# Side-chain changes in a minibinder against a Burkholderiales aldolase

Target, 4-hydroxy-4-methyl-2-oxoglutarate aldolase from Burkholderiales: MTFATADISDDDPDASRWCDAGLLDFGQRRTFWGQAVTLRVRDDHRAGIPICLEPGHGKVLVIDGHGSRGIALFGGTMASIAVRNGWAGAIVFGAIRDAREMATCELGVKALCTTPRSATVAAPFARDIAVRFGGVTFEPGDWVYADADGILVRDTEYRPAPFVYPG

Starting binder, 83 residues: GLRPIRLTELPDEVFAKQLKAAAEVKNEPNGAEKSEEAQRKVAAEHGREYDESDPDFPVFVKGLFKLARKGEADIVFKALAAK

Predicted structure:
Amino acid sequence: MTFATADISDDDPDASRWCDAGLLDFGQRRTFWGQAVTLRVRDDHRAGIPICLEPGHGKVLVIDGHGSRGIALFGGTMASIAVRNGWAGAIVFGAIRDAREMATCELGVKALCTTPRSATVAAPFARDIAVRFGGVTFEPGDWVYADADGILVRDTEYRPAPFVYPG
Amino acid sequence: GLRPIRLTELPDEVFAKQLKAAAEVKNEPNGAEKSEEAQRKVAAEHGREYDESDPDFPVFVKGLFKLARKGEADIVFKALAAK
Repeated sequence: MTFATADISDDDPDASRWCDAGLLDFGQRRTFWGQAVTLRVRDDHRAGIPICLEPGHGKVLVIDGHGSRGIALFGGTMASIAVRNGWAGAIVFGAIRDAREMATCELGVKALCTTPRSATVAAPFARDIAVRFGGVTFEPGDWVYADADGILVRDTEYRPAPFVYPG
Repeated sequence: GLRPIRLTELPDEVFAKQLKAAAEVKNEPNGAEKSEEAQRKVAAEHGREYDESDPDFPVFVKGLFKLARKGEADIVFKALAAK
């Protein structure tokens, strides 16, 4: 619930992998976490729309866009749909648009950059498969923790050690 | 009177009607304002009014106007209809 990725890393360094893709924050929620739902796309965001319409249950949509910077893979409209359906956030290895609207949306969003452009050509996609970027692999259902310092990925939910008061 | 509704409580059938209503005003003068009025009208037809204390209210209301982009609106309608 309340966490810092630096603390998770210090507390359990062997269980956490970090994503070094250098992603920036665009959503209003700057700390977010949940189980990954994975999607791989090639400059065509539209397969993500039906996914955002599913019940999110606090999950995080992880979009591998191959680092493309020219075509938005997530936008303010998708963000508002995701919030409506209870998603915690999106992590996009690629570009997003509608950054102004997204900044007021109660959703976590990390992405490489912005672009005003959207898809004009339909392209293949794959859902619920392993995706890899930033030096880590995201499997469907992996636990993702994101804040200002970055993104950690774990096989299992982080459970901090109980506080033990000396005395 | 009308019962308040949070954004996350909006039934899919109401959301689909609101998206259609927003699309009908997309190219009109003051389309964004007309979209908000149309969305409220659809909610009211279902006995509901938006909970304006919902922190996502401004983004949701204005976001549906952007969903009026034809290709995305078609995808949303198809996905909801497949349920």

The site is mostly helical. It includes a nonpolar patch at the target's Ile49, Pro50 and Leu53, a helix carrying Gly76, Thr77, Ser80 and Arg84, and the acidic Glu101 and Glu106. The binder meets it with an N-terminal loop and helices 1, 3 and 4. All structures and binding effects described here come from computation, not experiment. Each trial alters the baseline, the best design so far, beginning with the starting binder.

## Trial 1: L10E and P11D

The L10E/P11D variant is predicted to be far less able to bind the target. In the baseline, the backbone of binder Leu10 hydrogen-bonds to target Arg84, which neighboring Pro11 only grazes. Two acids might seem to suit an arginine, but the variant has no reliable pose. Losing proline's rigidity may unsettle the loop. The baseline stands.

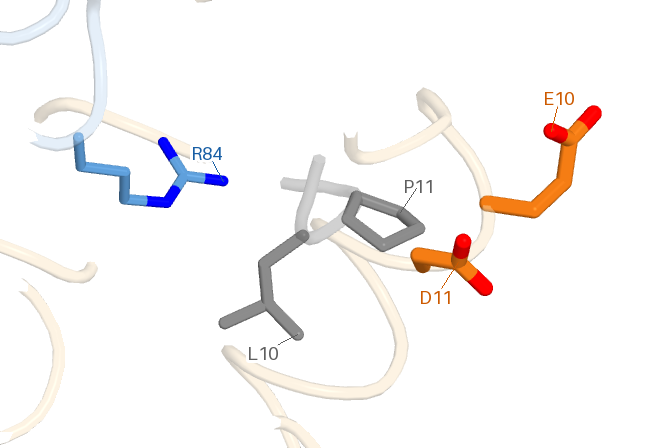
L10E and P11D near target Arg84, overlaid on the baseline pose, with old side chains gray, new ones orange and target residues blue. The close-ups each come from a single predicted structure, whose polar contacts are dashed; a bond that most other predictions lack is treated as absent in the text.

## Trial 2: L67S

L67S is predicted to leave binding on par with the baseline. In helix 3, Leu67 rests against target Thr77, whereas Ser67 touches target Gly76 and hydrogen-bonds to Thr77 through backbone. Binder Leu19 also reaches Thr77, but Thr8 and Asp56 lose contacts. Gains and losses apparently cancel, and the baseline keeps Leu67.

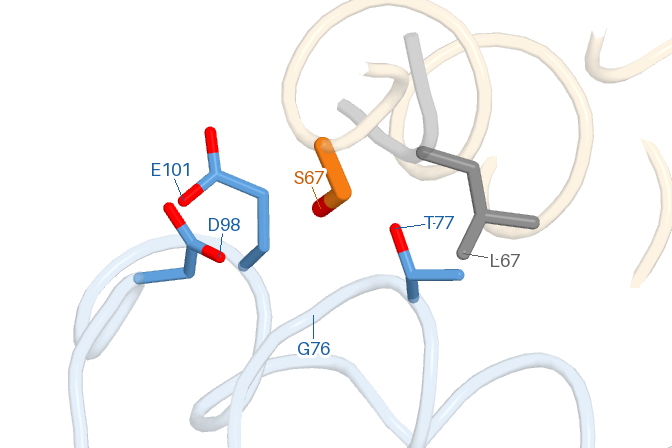
L67S near target Gly76 and Thr77, with the old binder overlaid on the new pose.

## Trial 3: L10K, L67R and L80F

Against the baseline, L10K/L67R/L80F likely loses on binding by a wide margin. No dependable pose emerges. Lysine introduces positive charge near target Arg84, arginine replaces the leucine lying on target Thr77, and phenylalanine enlarges a helix 4 residue that merely brushes target Leu53. Repulsion or crowding could be responsible. None is kept.

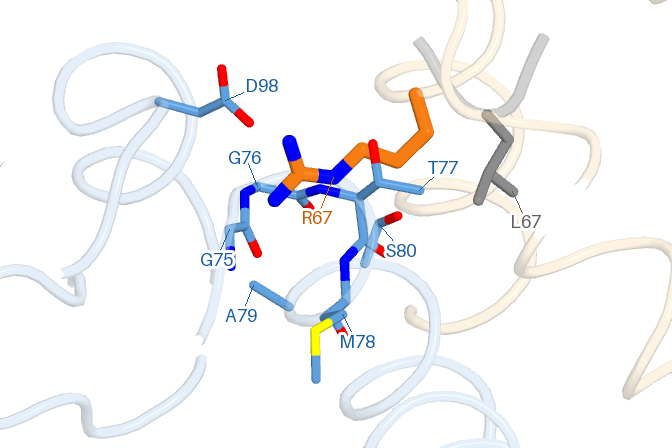
L67R near target Gly76, Thr77 and Asp98, overlaid on the baseline pose.

## Trial 4: L10F and L80K

On this prediction, L10F with L80K would make binding much weaker. The variant cannot be placed with confidence. The binder's Leu10 hydrogen bond needs no particular side chain and its Leu80 contact is marginal, so the old contacts offer little explanation. Both leucines stay.

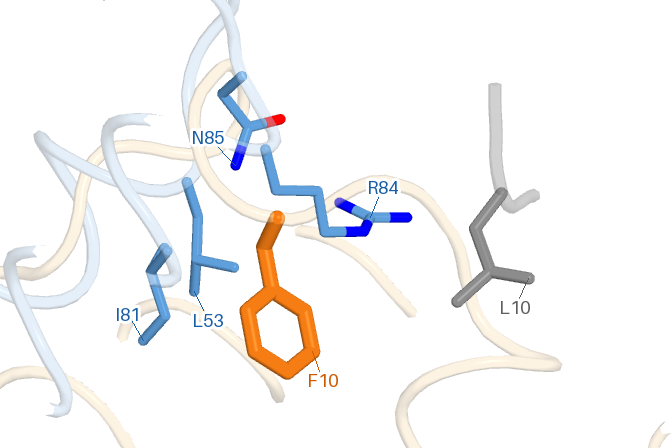
L10F near target Ile81, Arg84 and Asn85, overlaid on the baseline pose.

## Trial 5: R69K, A79F and L80Y

The predicted effect of R69K, A79F and L80Y is strongly unfavorable for binding. Lysine preserves the positive charge that helix 3 holds near target Arg97. In helix 4, Ala79 fits against target Pro50, and aromatic rings at 79 and 80 may overfill that space, though no trustworthy pose is available to show it. The baseline is unchanged.

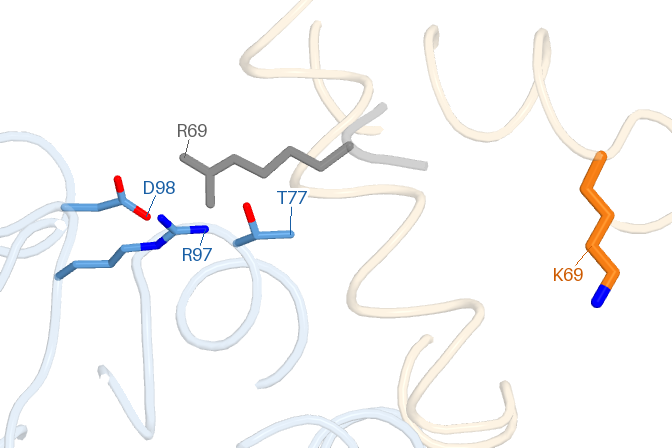
R69K near target Arg97 and Asp98, overlaid on the baseline pose.

## Trial 6: L10W, G63N and K66M

L10W, G63N and K66M are predicted to leave the binder far better able to bind. Trp10 retains the backbone hydrogen bond to target Arg84. Where Gly63 in helix 3 made little contact, Asn63 lies against target Thr77 and hydrogen-bonds to Ser80, Glu101 and the Gly76 backbone.

Met66 gives up salt bridges to target Asp98 and Glu101, but binder Lys62 now pairs with Glu101. The new polar network is a plausible cause, although no change is tested alone. This variant becomes the baseline.

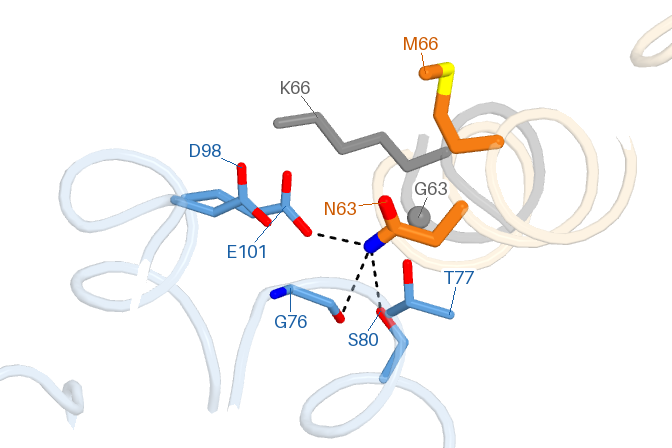
G63N and K66M near target Gly76, Thr77, Ser80, Asp98 and Glu101.

## Trial 7: L7Q, F15L and E72Q

L7Q, F15L and E72Q presumably make the binder far inferior to the baseline in binding. Gln7, in the loop, loses leucine's packing on target Arg84. In helix 1, Phe15 contacted target Leu53 and Arg84, but the smaller Leu15 only skims Leu53. In helix 4, Gln72 loses glutamate's hydrogen bond to target His45 and its contact with Arg46. The pose shifts, perhaps because several anchors loosen together. All three are discarded.

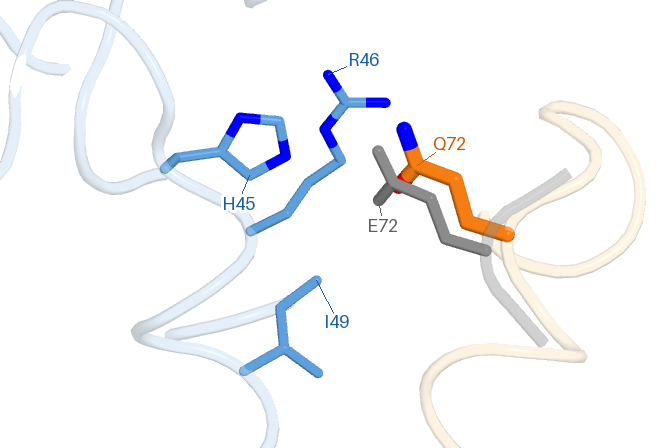
E72Q near target His45, Arg46 and Ile49.

## Trial 8: K83G

K83G likely loses heavily to the baseline on binding. The binder's C-terminal Lys83 scarcely reaches target Leu53, yet with glycine there is no reliable pose. So slight a contact does not explain the result. Lys83 stays.

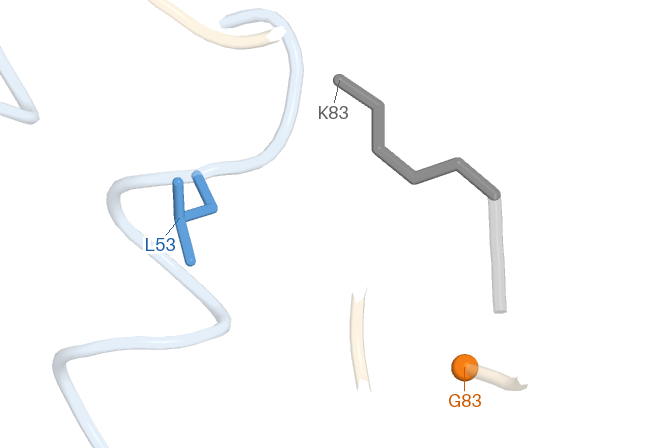
K83G near target Leu53, overlaid on the baseline pose.

## Trial 9: L7K, V59I and K83V

As modelled, L7K, V59I and K83V would make binding much weaker. Lysine puts a like charge where Leu7 packed on target Arg84, isoleucine enlarges the helix 3 valine beside target Glu101, and valine replaces the terminal lysine. Repulsion from Arg84 is plausible, but the pose is too uncertain to assign a cause. The baseline holds.

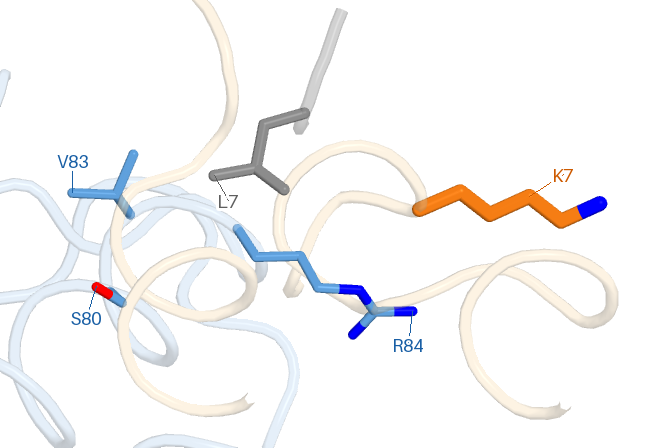
L7K near target Ser80, Val83 and Arg84, overlaid on the baseline pose.

## Trial 10: D56Y, N63R and E72S

The computed effect of D56Y, N63R and E72S is highly unfavorable for binding. No credible pose remains. Tyrosine adds bulk where helix 3 meets target Val83, arginine may be too long for Asn63's niche by target Gly76 and Ser80, and serine is probably too short to reach target His45. None carries forward.

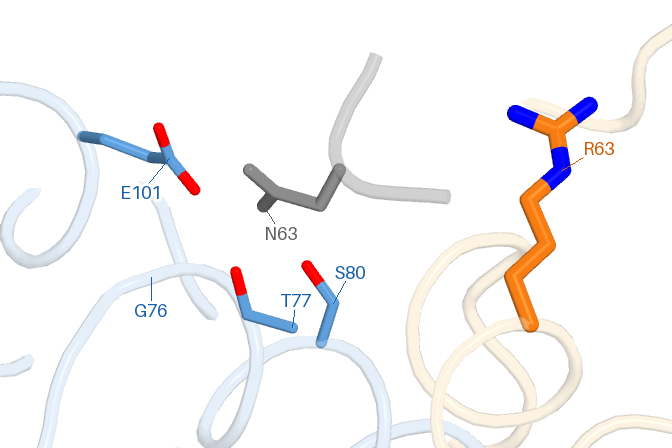
N63R near target Gly76, Thr77, Ser80 and Glu101, overlaid on the baseline pose.

## Trial 11: D12Q, F15A and V76A

The D12Q/F15A/V76A variant is expected to be far less able to bind. Glutamine removes the charge behind helix 1's salt bridge to target Arg84, while the alanines strip nonpolar bulk from two residues covering target Leu53. These combined losses probably explain why no pose is well defined. The baseline remains.

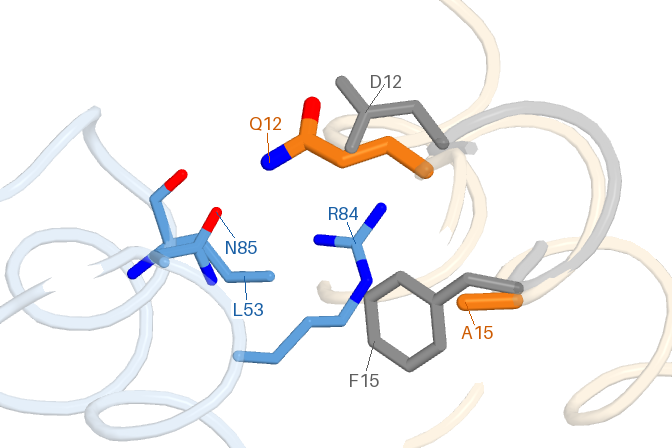
D12Q and F15A near target Leu53, Arg84 and Asn85, overlaid on the baseline pose.

## Trial 12: D56N and V59I

In binding, D56N with V59I presumably makes the binder superior to the baseline. Asn56 keeps aspartate's contact with target Val83 and adds packing and a hydrogen bond to target Glu106. A neutral amide can donate to that carboxylate, which an aspartate would tend to repel. Ile59 extends valine's contact with target Glu101 to Thr104, so it is evidently compatible with this site despite trial 9. Both changes enter the baseline, with their separate contributions unknown.

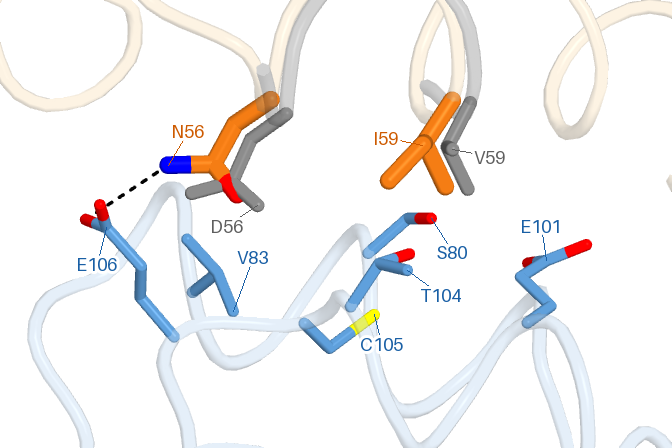
D56N and V59I near target Val83, Glu101, Thr104 and Glu106.

## Trial 13: F60L, L67K and L80A

Against the baseline, F60L/L67K/L80A likely loses substantially on binding. Leucine removes the helix 3 ring lying on target Ser80 and Arg84, lysine adds charge beside target Thr77, and alanine shortens binder Leu80. Reduced nonpolar packing may be why the variant finds no dependable pose. It is set aside.

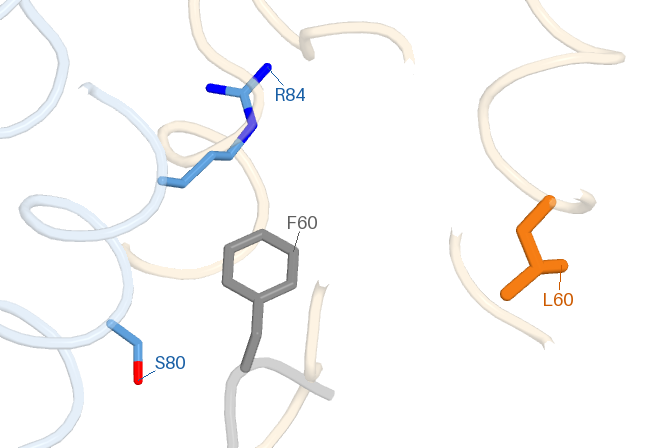
F60L near target Ser80 and Arg84, overlaid on the baseline pose.

## Trial 14: N63S

On this prediction, N63S would make binding much stronger. Ser63 drops asparagine's hydrogen bond to target Glu101, keeps those to Ser80 and the Gly76 backbone, and adds one to the Thr77 backbone. Binder Pro55 gains contact with target Glu106, and binder Ile59 trades target Thr104 for Gly76. The shorter side chain may let helix 3 sit more comfortably against the target. Ser63 joins the baseline.

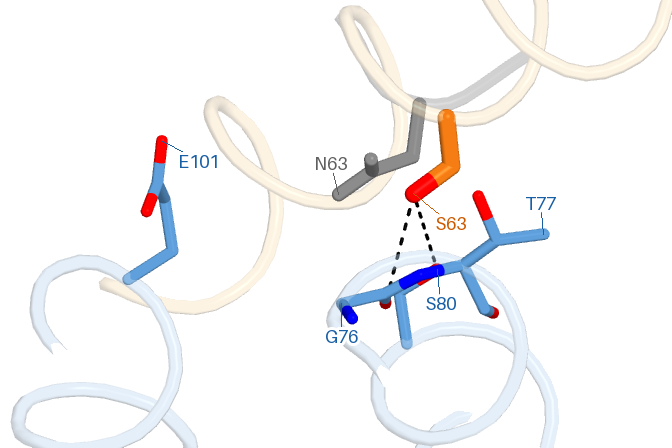
N63S near target Gly76, Thr77, Ser80 and Glu101.

## Trial 15: W10L, S63G and F65H

The predicted effect of W10L, S63G and F65H is favorable for binding. Leu10 preserves the backbone hydrogen bond to target Arg84. Gly63 gives up serine's hydrogen bonds and hardly meets target Thr77, while neither residue at 65 in helix 3 makes lasting target contact. Binder Phe15 newly touches target Ile81.

The contacts do not readily explain the gain, but they suggest that small size matters more than hydrogen bonding at position 63. This variant becomes the baseline.

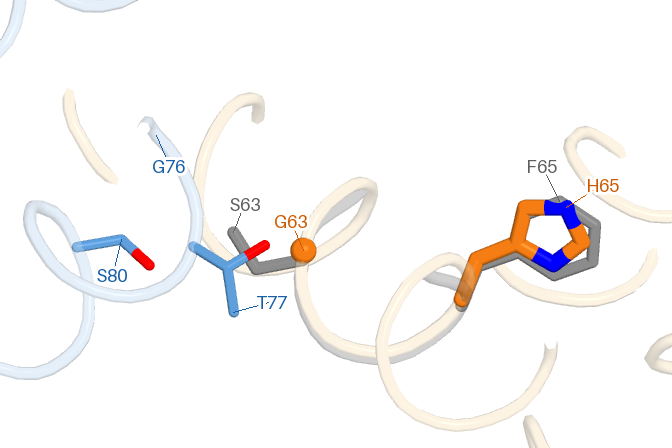
S63G and F65H with target Gly76, Thr77 and Ser80.

## Trial 16: E52P

E52P is predicted to leave the binder less able to bind. Neither residue at this loop position contacts the target consistently. Proline restricts the backbone and might disturb the approach to helix 3, but the contacts give no explanation. Glu52 is retained.

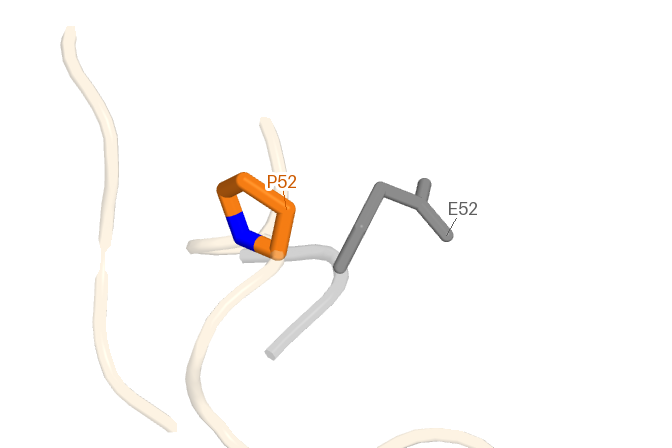
E52P, with no target residue close enough to be drawn.

## Trial 17: D12E and L67Y

D12E with L67Y presumably makes binding far inferior to the baseline's. Glutamate keeps the charge that pairs with target Arg84 but lengthens its reach, and tyrosine places a large ring by target Thr77. Either could spoil the fit, and no reliable pose distinguishes them. Neither is adopted.

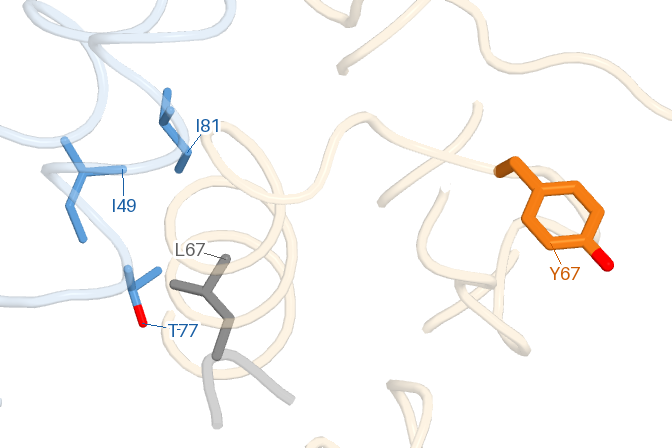
L67Y near target Ile49, Thr77 and Ile81, overlaid on the baseline pose.

## The best design and what the target favors

The best design comes from trial 15: GLRPIRLTELPDEVFAKQLKAAAEVKNEPNGAEKSEEAQRKVAAEHGREYDESDPNFPIFVKGLHMLARKGEADIVFKALAAK

It is predicted to bind far better than the starting binder, with a confidently modelled interface. It differs by D56N, V59I, F65H and K66M, since positions 10 and 63 have returned to their original residues.

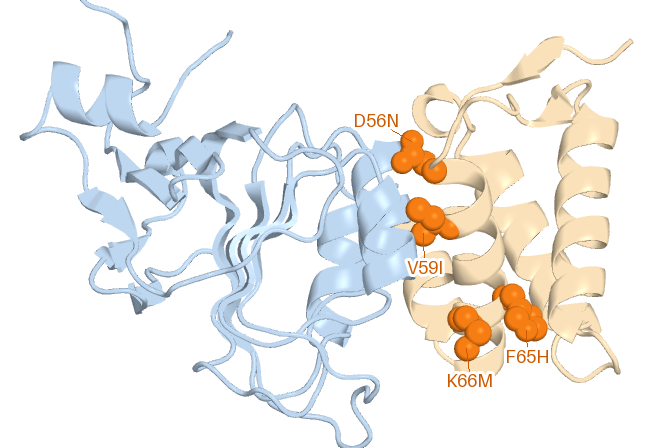
The whole final complex, with the target pale blue, the binder pale orange and side chains differing from the start as orange spheres.

The predictions favor surrounding target Arg84 with the binder's nonpolar Leu7 and Phe15, acidic Asp12 and the backbone of position 10. On the target's Ile49, Pro50 and Leu53 patch, they favor compact nonpolar residues, namely binder Ile75, Val76 and Ala79, with binder Glu72 bonding to nearby target His45.

Along helix 3, the favored arrangement is a neutral hydrogen-bond donor at 56 for target Glu106, isoleucine at 59 and phenylalanine at 60 against target Ser80, and lysine at 62 for target Glu101. Position 63 appears to suit a small residue, serine or glycine, and position 67 accepts leucine or serine.

The predictions discourage positive charge at binder positions 7 and 10, long or bulky residues at 63, 67 and 79, and shrinking Phe15 or Phe60, although that evidence comes from combined changes. Proline at 52 and glycine at 83 are each disfavored alone, so positions with little target contact cannot be assumed free to vary.